The starting design is an antibody Fv modelled against a fibronectin type-III domain-containing protein from Cyclorrhapha, possibly a single domain of it. It sits across a face of strands and neighbouring loops, using both VH and VL. The structures are computed, and every change in binding is likewise a prediction, with nothing measured.

Target: VPSQPSNFRATDIGETAVTLQWSRPTHSSENIVHYELYWNDTYANQDHHKRISNTESYTLDGLYPDTLYYIWLAARSQRGEGATTPPIPVRTKQYGKHF

Starting design: VH: EVQLVESGGGLVQPGGSLRLSCAASGFTFSSYFMHWVRQAPGKGLEWVGALDLLGSARYNSNLKSRFTISRDTSKNTVYLQMNSLRAEDTAVYYCARLSLFGSSYTFDYWGQGTLVTVSS VL: DIQMTQSPSSLSASVGDRVTITCRASESIYFFLSWYQQKPGKAPKLLIYNADSLQSGVPSRFSGSGSGTDFTLTISSLQPEDFATYYCKQESILSATFGQGTKVEIK

The two are predicted to dock like this:
């Protein structure tokens, strides 16, 4: 199975969406077919999952504003899901304070 | 090696307070989601609460905020403060480490447990 | 909060039997489910994670299946050391809900 994706990070943090970027696993020659994105919203304390296409960027939307999320990612090959990244903490922005 | 050692259990009267400690070694505990789980004698496992990576806690809603989870990162130790104790809080209290690797968020290491007895 | 209901509460079986334990979640938890074994006087031990993935060092006679709300732990050929209580748990980074447990007795 694949190793963890490299350089997983939030690159744009909005009020209700977060843009994430990463690189393919550096020590795997396996054919990556999908990525598995996971997040926990700390407001509801509920874990979520979405399978995303073979890409290196994704905008996770539908989030609550001013809310802490933990987000983590794994690559998937035909052999199965690989190692995940460590969860990263991301807090969405608050509405209404625009100057 | 990874070790978790709970301490601070004992006999306490109803309405009393007690602070449990979970000393971690072999890893930097503040890099992990740390949990408390309890088990009343002859009963099943019950989640008590967890500490997030930023030091904020989450609790089992059934415990009505009588419990507070905190940490001391300089001592690599997690605490469970229990107040207004009741007979039904009699249990072995475990601390557990949540796995950080893979897609699993399972308890890969548990302490030996510390017994709390709430009795007159 | 999510409720986890295990069935049966206890069972008796002979060495070599196939044993099946079920766990039902009150709402979909996708594949976010793990199984633990606990022997008297010991902390629980992880057997299965992500519904169907076998933990390292766990004998291959243990297997898990299911997704959504209905999950199953199977012991394909019960051994004397499998006498224990088994728990399902909702997987989450900041919460956990355990089933009430299933006591497996040999006989």
């Amino acid at each position: 199975v694949p190793s963890q994706p490299s350089n997983f990070r939030a690159t744009d943090i909005g009020e209700t969406a977060v843009t994430l970027q990463w690189s393919r696993p550096t020590h795997s020659s396996e054919n990556i077919v999908h990525y598995e994105l996971y997040w926990n919203d700390t407001y509801a304390n509920q874990d979520h999952h979405k399978r995303i296409s073979n890409t290196e960027s994704y905008t996770l939307d539908g989030l609550y504003p001013d809310t802490l999320y933990y987000i983590w990612l794994a690559a998937r090959s035909q052999r199965g899901e690989g190692a995940t990244t460590p969860p990263i903490p991301v807090r969405t922005k608050q509405y209404g304070k625009h100057f | 090696e990874v070790q978790l050692v709970e301490s601070g259990g004992g006999l306490v009267q109803p309405g009393g307070s007690l602070r449990l400690s979970c000393a971690a070694s072999g890893f930097t505990f503040s890099s992990y989601f740390m949990h408390w789980v309890r088990q009343a004698p002859g009963k099943g496992l019950e989640w008590v609460g967890a500490l997030d990576l930023l030091g904020s806690a989450r609790y089992n809603s059934n415990l009505k905020s009588r419990f507070t989870i905190s940490r001391d990162t300089s001592k690599n130790t997690v605490y469970l403060q229990m107040n207004s104790l009741r007979a039904e809080d009699t249990a072995v209290y475990y601390c557990a480490r949540l796995s950080l690797f893979g897609s699993s968020y399972t308890f890969d290491y548990w302490g030996q447990g510390t017994l709390v007895t709430v009795s007159s | 909060d999510i409720q986890m209901t295990q069935s049966p509460s206890s069972l008796s079986a002979s060495v070599g039997d196939r044993v099946t334990i079920t766990c039902r979640a009150s709402e979909s938890i996708y594949f976010f489910l793990s199984w633990y074994q606990q022997k008297p006087g010991k902390a629980p031990k992880l057997l299965i994670y992500n519904a169907d993935s076998l933990q390292s060092g766990v004998p291959s006679r243990f297997s898990g299946s299911g997704s959504g709300t209905d999950f199953t732990l199977t012991i394909s050929s019960l051994q004397p050391e499998d006498f224990a209580t088994y728990y399902c748990k909702q997987e989450s980074i900041l919460s956990a809900t355990f089933g009430q447990g299933t006591k497996v007795e040999i006989k």

Numbering runs sequentially along each chain. Binder residues carry VH or VL, and all others belong to the target. VH Phe33, Asp52 and Leu53 gather around Tyr70, while VH Tyr105 rests on Trp72. VL Ile93 reaches both aromatic rings, and VL Phe32 covers Tyr38 and the stretch from Asp47 to His49. Each step modifies the best design so far, called the parent.

The first step is VH Leu100Met + VL Ile93Ser. The leucine, in CDR-H3, grazes Thr84 and Pro87. The isoleucine, in CDR-L3, packs against Asn40, Tyr70 and Trp72 and makes a backbone hydrogen bond to Asp47. The variant's engagement with the target likely fades sharply, and no reliable pose emerges. Small, polar serine would leave the aromatic rings poorly covered, though the methionine may share the blame.

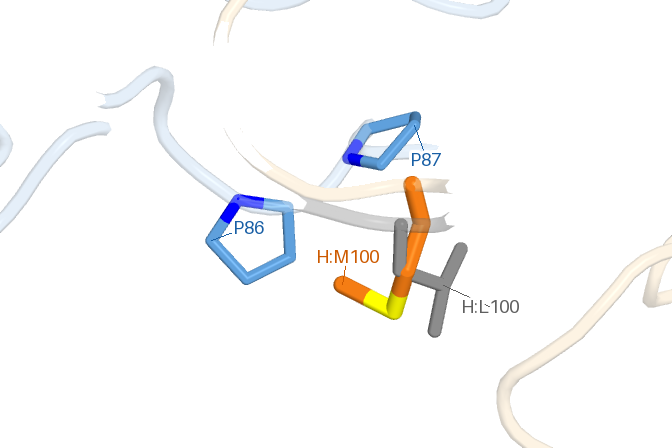
VH Leu100Met is overlaid on the parent's pose near Pro86 and Pro87, with the old side chain gray, the new one orange and target residues blue. Dashes in these pictures mark polar contacts in a single prediction; the description keeps to bonds found in a majority of the models.

Next comes VH Asp52Asn + VH Tyr105Gln. The CDR-H2 aspartate hydrogen-bonds to Tyr70 and packs against it, and the CDR-H3 tyrosine lies on Trp72. This pair is expected to lower affinity greatly, leaving the placement uncertain. Asparagine keeps aspartate's shape but lacks its charge, so it may accept the tyrosine's hydrogen bond less well. The glutamine's effect cannot be separated out.

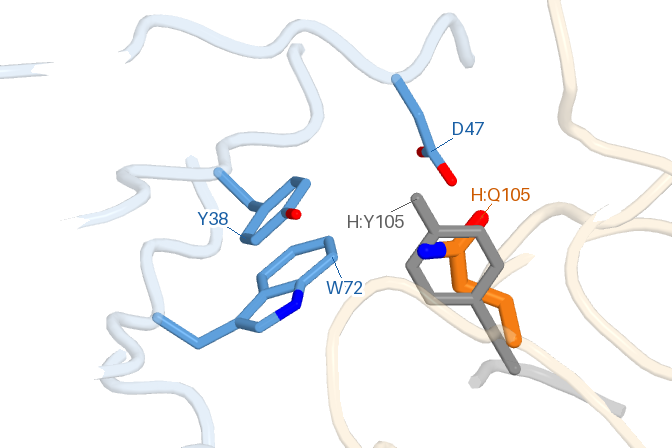
VH Tyr105Gln is shown with Tyr38, Asp47 and Trp72.

VH Phe33Gly + VH Leu54Ala changes a CDR-H1 ring that contacts Tyr70 and Pro87, and a CDR-H2 leucine that meets Leu68. Here predicted binding drops steeply, with no dependable complex. Both substitutions strip away nonpolar surface, plausibly leaving gaps against a hydrophobic part of the target.

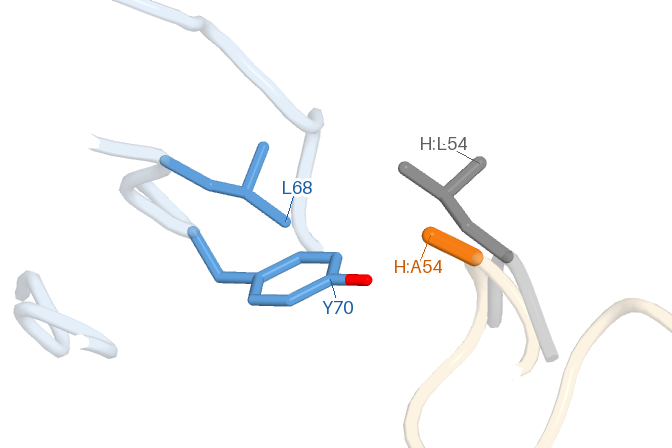
VH Leu54Ala is overlaid on the parent's pose beside Leu68 and Tyr70.

VH Tyr105Asn + VL Ile93Tyr alters two neighbours of Trp72, the isoleucine also touching Asn40, Asp47 and Tyr70. Engagement likely weakens a great deal, and the model cannot settle on a pose. A long, rigid tyrosine may not fit the space that suits compact isoleucine, although the asparagine could also contribute.

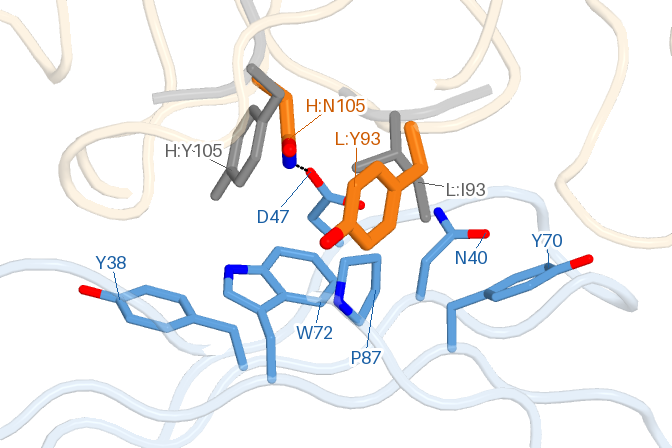
VL Ile93Tyr and VH Tyr105Asn appear with Asn40, Asp47, Tyr70 and Trp72.

VH Asp52Thr + VH Tyr105Arg returns to the hydrogen bond with Tyr70 and the ring against Trp72. These substitutions are expected to reduce affinity severely, and the binder has no clear position. Threonine's hydroxyl may fall short of where the carboxylate reaches, while arginine brings a long, charged side chain to the interface.

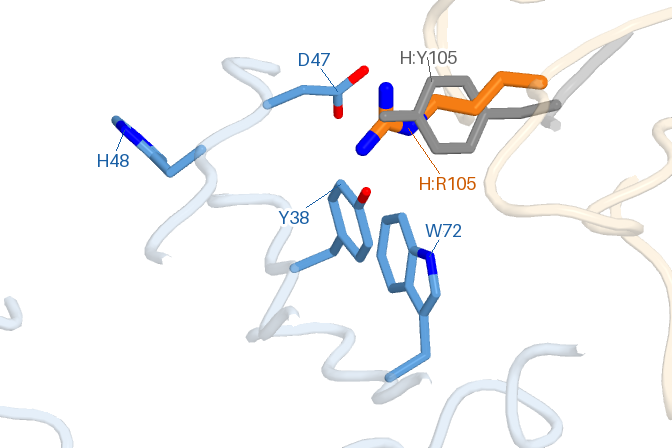
VH Tyr105Arg is drawn with Tyr38, Asp47, His48 and Trp72.

VH Asp52Asn + VH Tyr105Asn puts amides in place of the same partners of Tyr70 and Trp72. Here computed binding falls far below the parent's, again without a trustworthy pose. Losing the carboxylate is a recurring suspect, but VH Asp52 has only changed alongside VH Tyr105, so the case remains circumstantial.

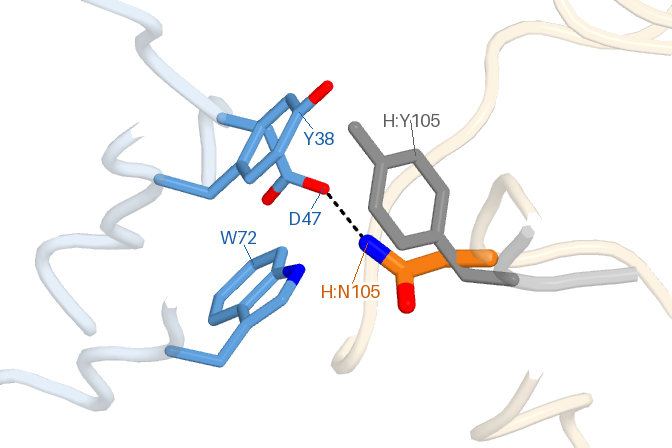
VH Tyr105Asn is shown with Tyr38, Asp47 and Trp72.

VH Leu53Ile + VH Leu54Ser changes adjacent CDR-H2 residues. The first packs on Tyr70 and hydrogen-bonds to it through the backbone, and the second contacts Leu68. The variant likely loses much of its hold on the target, and its placement is unresolved. Isoleucine branches nearer the backbone and could disturb that hydrogen bond, while serine offers Leu68 little nonpolar surface.

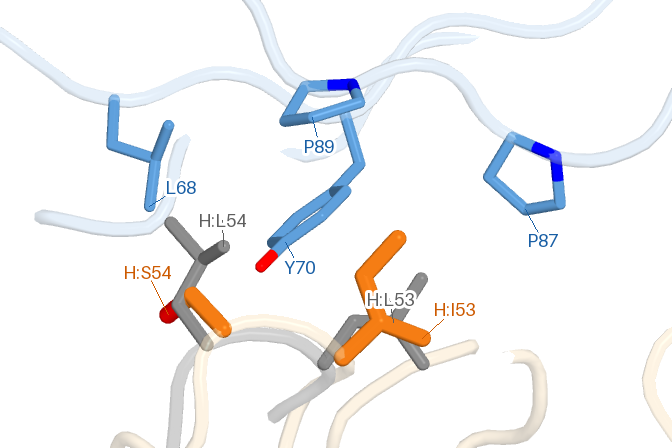
VH Leu53Ile and VH Leu54Ser appear with Leu68, Tyr70, Pro87 and Pro89.

In VH Phe33Trp + VH Gly102Gln, the outgoing ring lies against Tyr70 and Pro87, and the CDR-H3 glycine brushes Ala83 and Thr84. The pair is expected to cut affinity heavily, with no credible pose. Tryptophan may crowd the site around Tyr70, or glutamine's polar tip may be a poor match near Ala83.

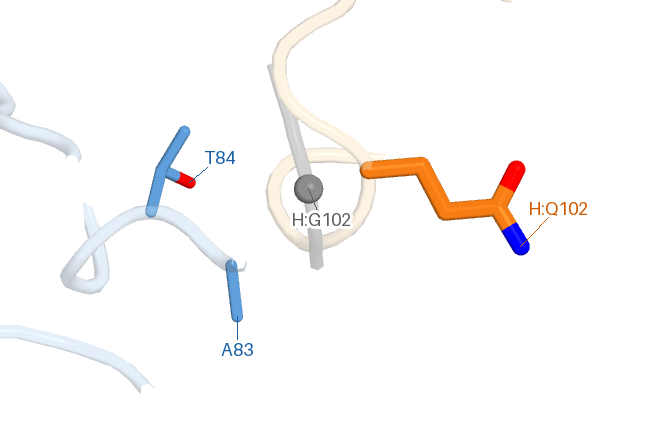
VH Gly102Gln is overlaid on the parent's pose near Ala83 and Thr84.

VH Leu53Arg + VL Ile93Thr replaces two residues that pack on Tyr70, the isoleucine also meeting Asn40 and Trp72. Here binding is predicted to decline sharply, and the complex is poorly defined. Both substitutions put polar groups where hydrocarbon met aromatic rings, which probably makes burial more costly.

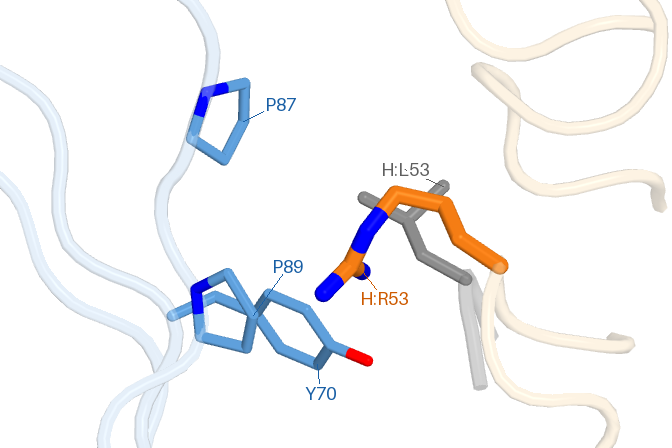
VH Leu53Arg is overlaid on the parent's pose with Tyr70, Pro87 and Pro89.

VH Ser104Thr + VL Ser92Gly involves a CDR-H3 serine with no persistent target contact and a CDR-L3 serine that hydrogen-bonds to Asp47. Engagement likely intensifies, and this variant becomes the parent. The threonine still makes no lasting contact, and the glycine only skims Asp47. The contacts do not explain the gain, but the serine's hydrogen bond appears dispensable.

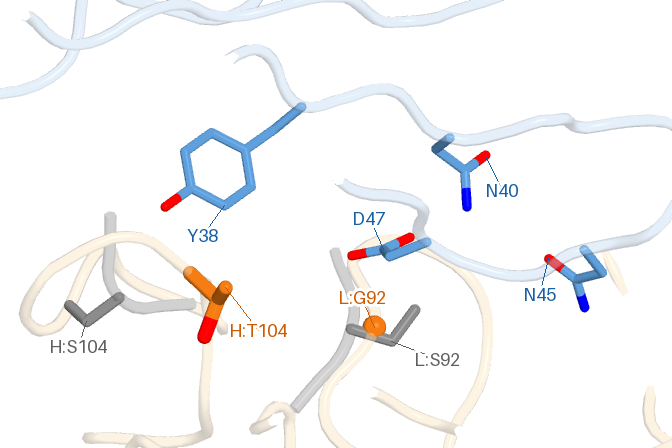
VL Ser92Gly and VH Ser104Thr are shown with Tyr38, Asn40, Asn45 and Asp47.

VH Phe33Trp + VH Ser103Phe enlarges the ring on Tyr70 and Pro87 and a CDR-H3 serine that sits against Glu81. The combination is expected to lower affinity greatly, and no convincing pose is found. Both variants carrying this tryptophan fare badly, consistent with limited room, though phenylalanine beside a carboxylate is also a doubtful match.

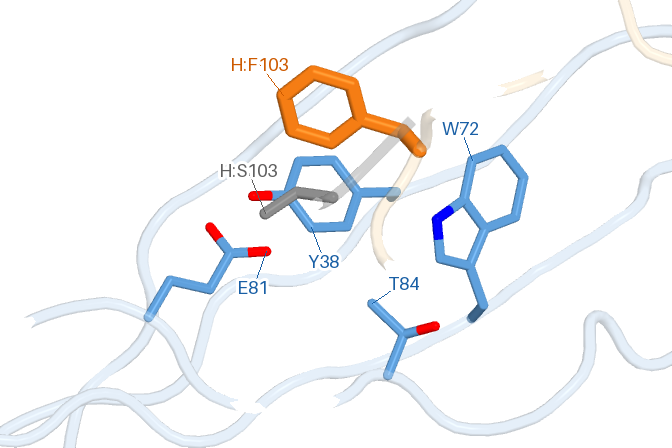
VH Ser103Phe is drawn with Tyr38, Trp72, Glu81 and Thr84.

The next step is VH Leu100Tyr + VH Tyr105Phe + VL Tyr30Asn + VL Leu94Phe. In the parent, VH Leu100 grazes Thr84, VH Tyr105 rests on Trp72, and VL Tyr30 in CDR-L1 brushes Asp47. VL Leu94 packs on Tyr70 and makes a backbone hydrogen bond to Asn45. Here modelled binding falls steeply, leaving the pose in doubt. Rings replacing two leucines could cause crowding, but no single substitution can be blamed.

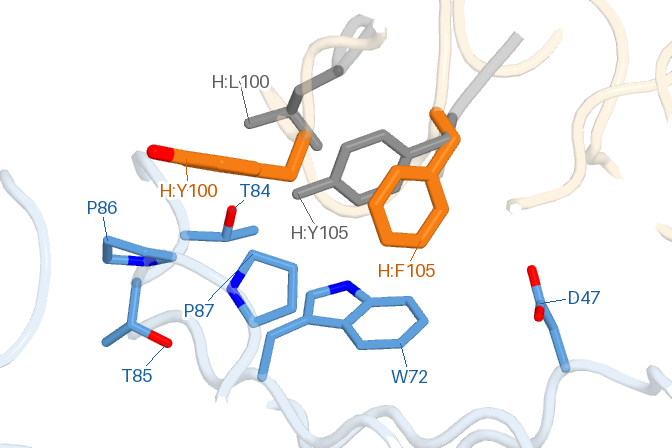
VH Leu100Tyr and VH Tyr105Phe appear with Trp72, Thr84, Pro86 and Pro87.

VH Arg58Lys + VL Ile93Met changes an arginine that now lies against Asn45 and the isoleucine among Asn40, Tyr70 and Trp72. Engagement likely fades, though less drastically than in the earlier losses, and the parent stays. Lysine packs on Thr42 and hydrogen-bonds to its backbone. Methionine keeps all of isoleucine's contacts and adds Pro87. Extra contacts need not help: methionine's flexibility or the lost arginine contact with Asn45 may outweigh them.

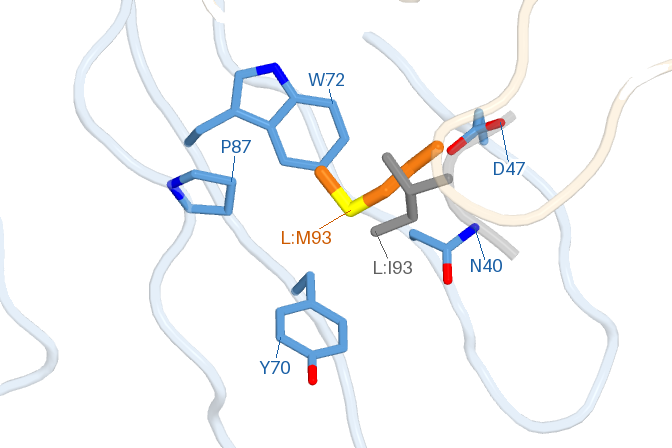
VL Ile93Met is shown with Asn40, Asp47, Tyr70, Trp72 and Pro87.

VH Tyr105Trp + VL Ile93Thr again alters the two side chains flanking Trp72. This pair is expected to weaken affinity severely, with no secure placement. Threonine keeps isoleucine's branching but is smaller and more polar, so it may cover Tyr70 and Trp72 poorly. The tryptophan could also be too bulky.

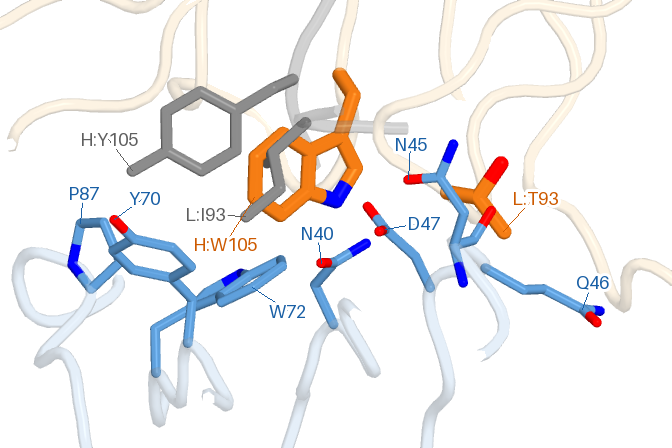
VL Ile93Thr and VH Tyr105Trp are overlaid on the parent's pose with Asn40, Asp47, Tyr70 and Trp72.

VH Phe29Val + VH Tyr105Gly + VL Glu91Gln + VL Gly92Asn follows. VH Phe29 has no regular target contact, VH Tyr105 packs on Trp72, and both VL residues lightly touch Asp47. Here predicted binding rises, and all four substitutions are carried forward.

VL Asn92 hydrogen-bonds to Asn40 and the backbone of Asn45 and packs on Asp47, while VL Leu94 loses its bond to Asn45. VL Gln91 still only grazes Asp47, though removing a negative charge there may ease repulsion. VH Val29 and Gly105 make no sustained contact, but the inherited VH Thr104 now packs on Trp72 and hydrogen-bonds to Thr84. Glycine may let the loop rearrange in a way the larger replacements do not. The credit is shared, but VH position 105 evidently need not be aromatic.

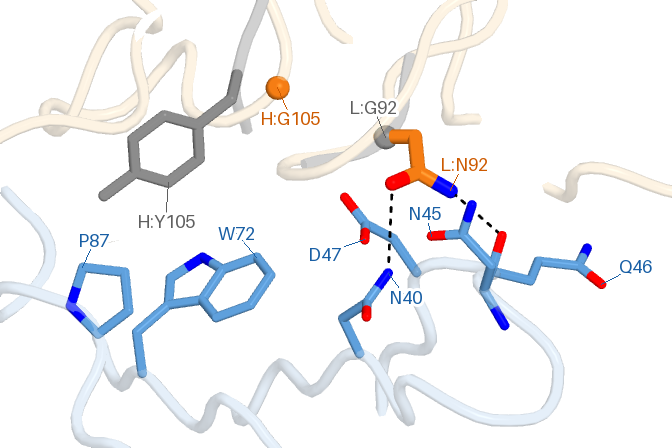
VL Gly92Asn and VH Tyr105Gly appear with Asn40, Asn45, Asp47 and Trp72.

VH Gly102Leu + VL Phe32Ser changes a glycine skimming Gly82 and Thr84 and a ring covering Tyr38, Asp47, His48 and His49. The variant's engagement likely strengthens, and both substitutions are kept. The leucine packs on Ala83, while the serine only brushes Tyr38. VH Phe101 gains contact with Gln4 and a backbone-to-backbone hydrogen bond with Thr84, as VH Leu100 loses its backbone bond to that residue. VH Arg58 packs on Asn45, and VL Phe31 leaves Tyr38 and His49. A better seat for CDR-H3 may outweigh the lost aromatic packing, although neither substitution is tested alone.

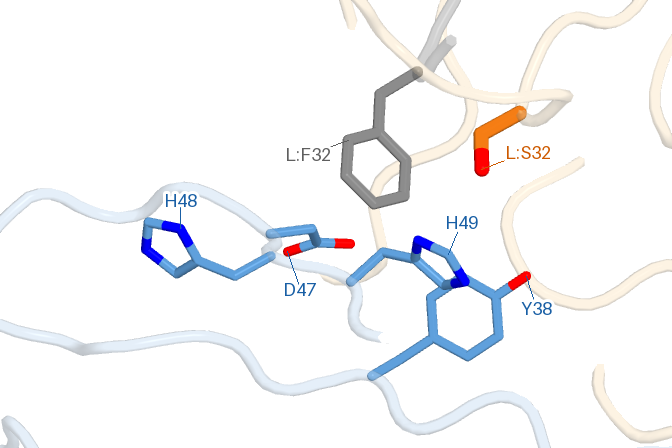
VL Phe32Ser is shown with Tyr38, Asp47, His48 and His49.

This variant is the best overall, with a confidently modelled interface and predicted binding far better than the start's. It carries VH Phe29Val + Gly102Leu + Ser104Thr + Tyr105Gly and VL Phe32Ser + Glu91Gln + Ser92Asn.

Final design: VH: EVQLVESGGGLVQPGGSLRLSCAASGFTVSSYFMHWVRQAPGKGLEWVGALDLLGSARYNSNLKSRFTISRDTSKNTVYLQMNSLRAEDTAVYYCARLSLFLSTGTFDYWGQGTLVTVSS VL: DIQMTQSPSSLSASVGDRVTITCRASESIYFSLSWYQQKPGKAPKLLIYNADSLQSGVPSRFSGSGSGTDFTLTISSLQPEDFATYYCKQQNILSATFGQGTKVEIK

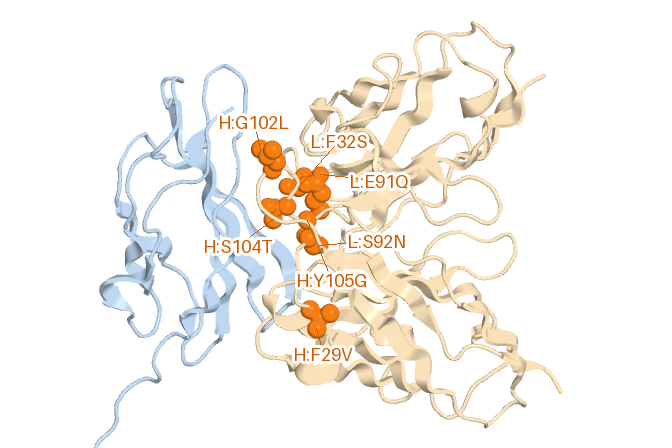
The whole final complex shows the target in pale blue, the binder in pale orange and side chains differing from the start as orange spheres.

The predictions favor a snug, largely nonpolar cover over Tyr70, Trp72, Leu68 and Pro87. That means phenylalanine at VH 33, leucines at VH 53, VH 54 and VL 94, and isoleucine at VL 93, with VH Asp52 hydrogen-bonding to Tyr70. Along the loop from Ala83 to Pro87, they favor nonpolar side chains at VH 100 to 102 and a threonine at VH 104 that reaches both Thr84 and Trp72, with glycine beside it.

The polar rim appears to suit hydrogen-bonding partners. In the final model, VH Arg58 bonds to Asn40 and Asn45, VL Tyr30 to Glu36, Arg51 and Arg76, and the backbones of VL Ile93 and Leu94 to Asp47 and Asn45. Neutral amides at VL 91 and 92 suit the area near Asp47, and the rings at VH 105 and VL 32 can be given up in this setting.

The predictions argue against shrinking, enlarging or adding polarity to the hydrophobic residues around Tyr70, and against replacing VH Asp52. Because every step combines substitutions, these preferences are firmer for the patch as a whole than for any one position.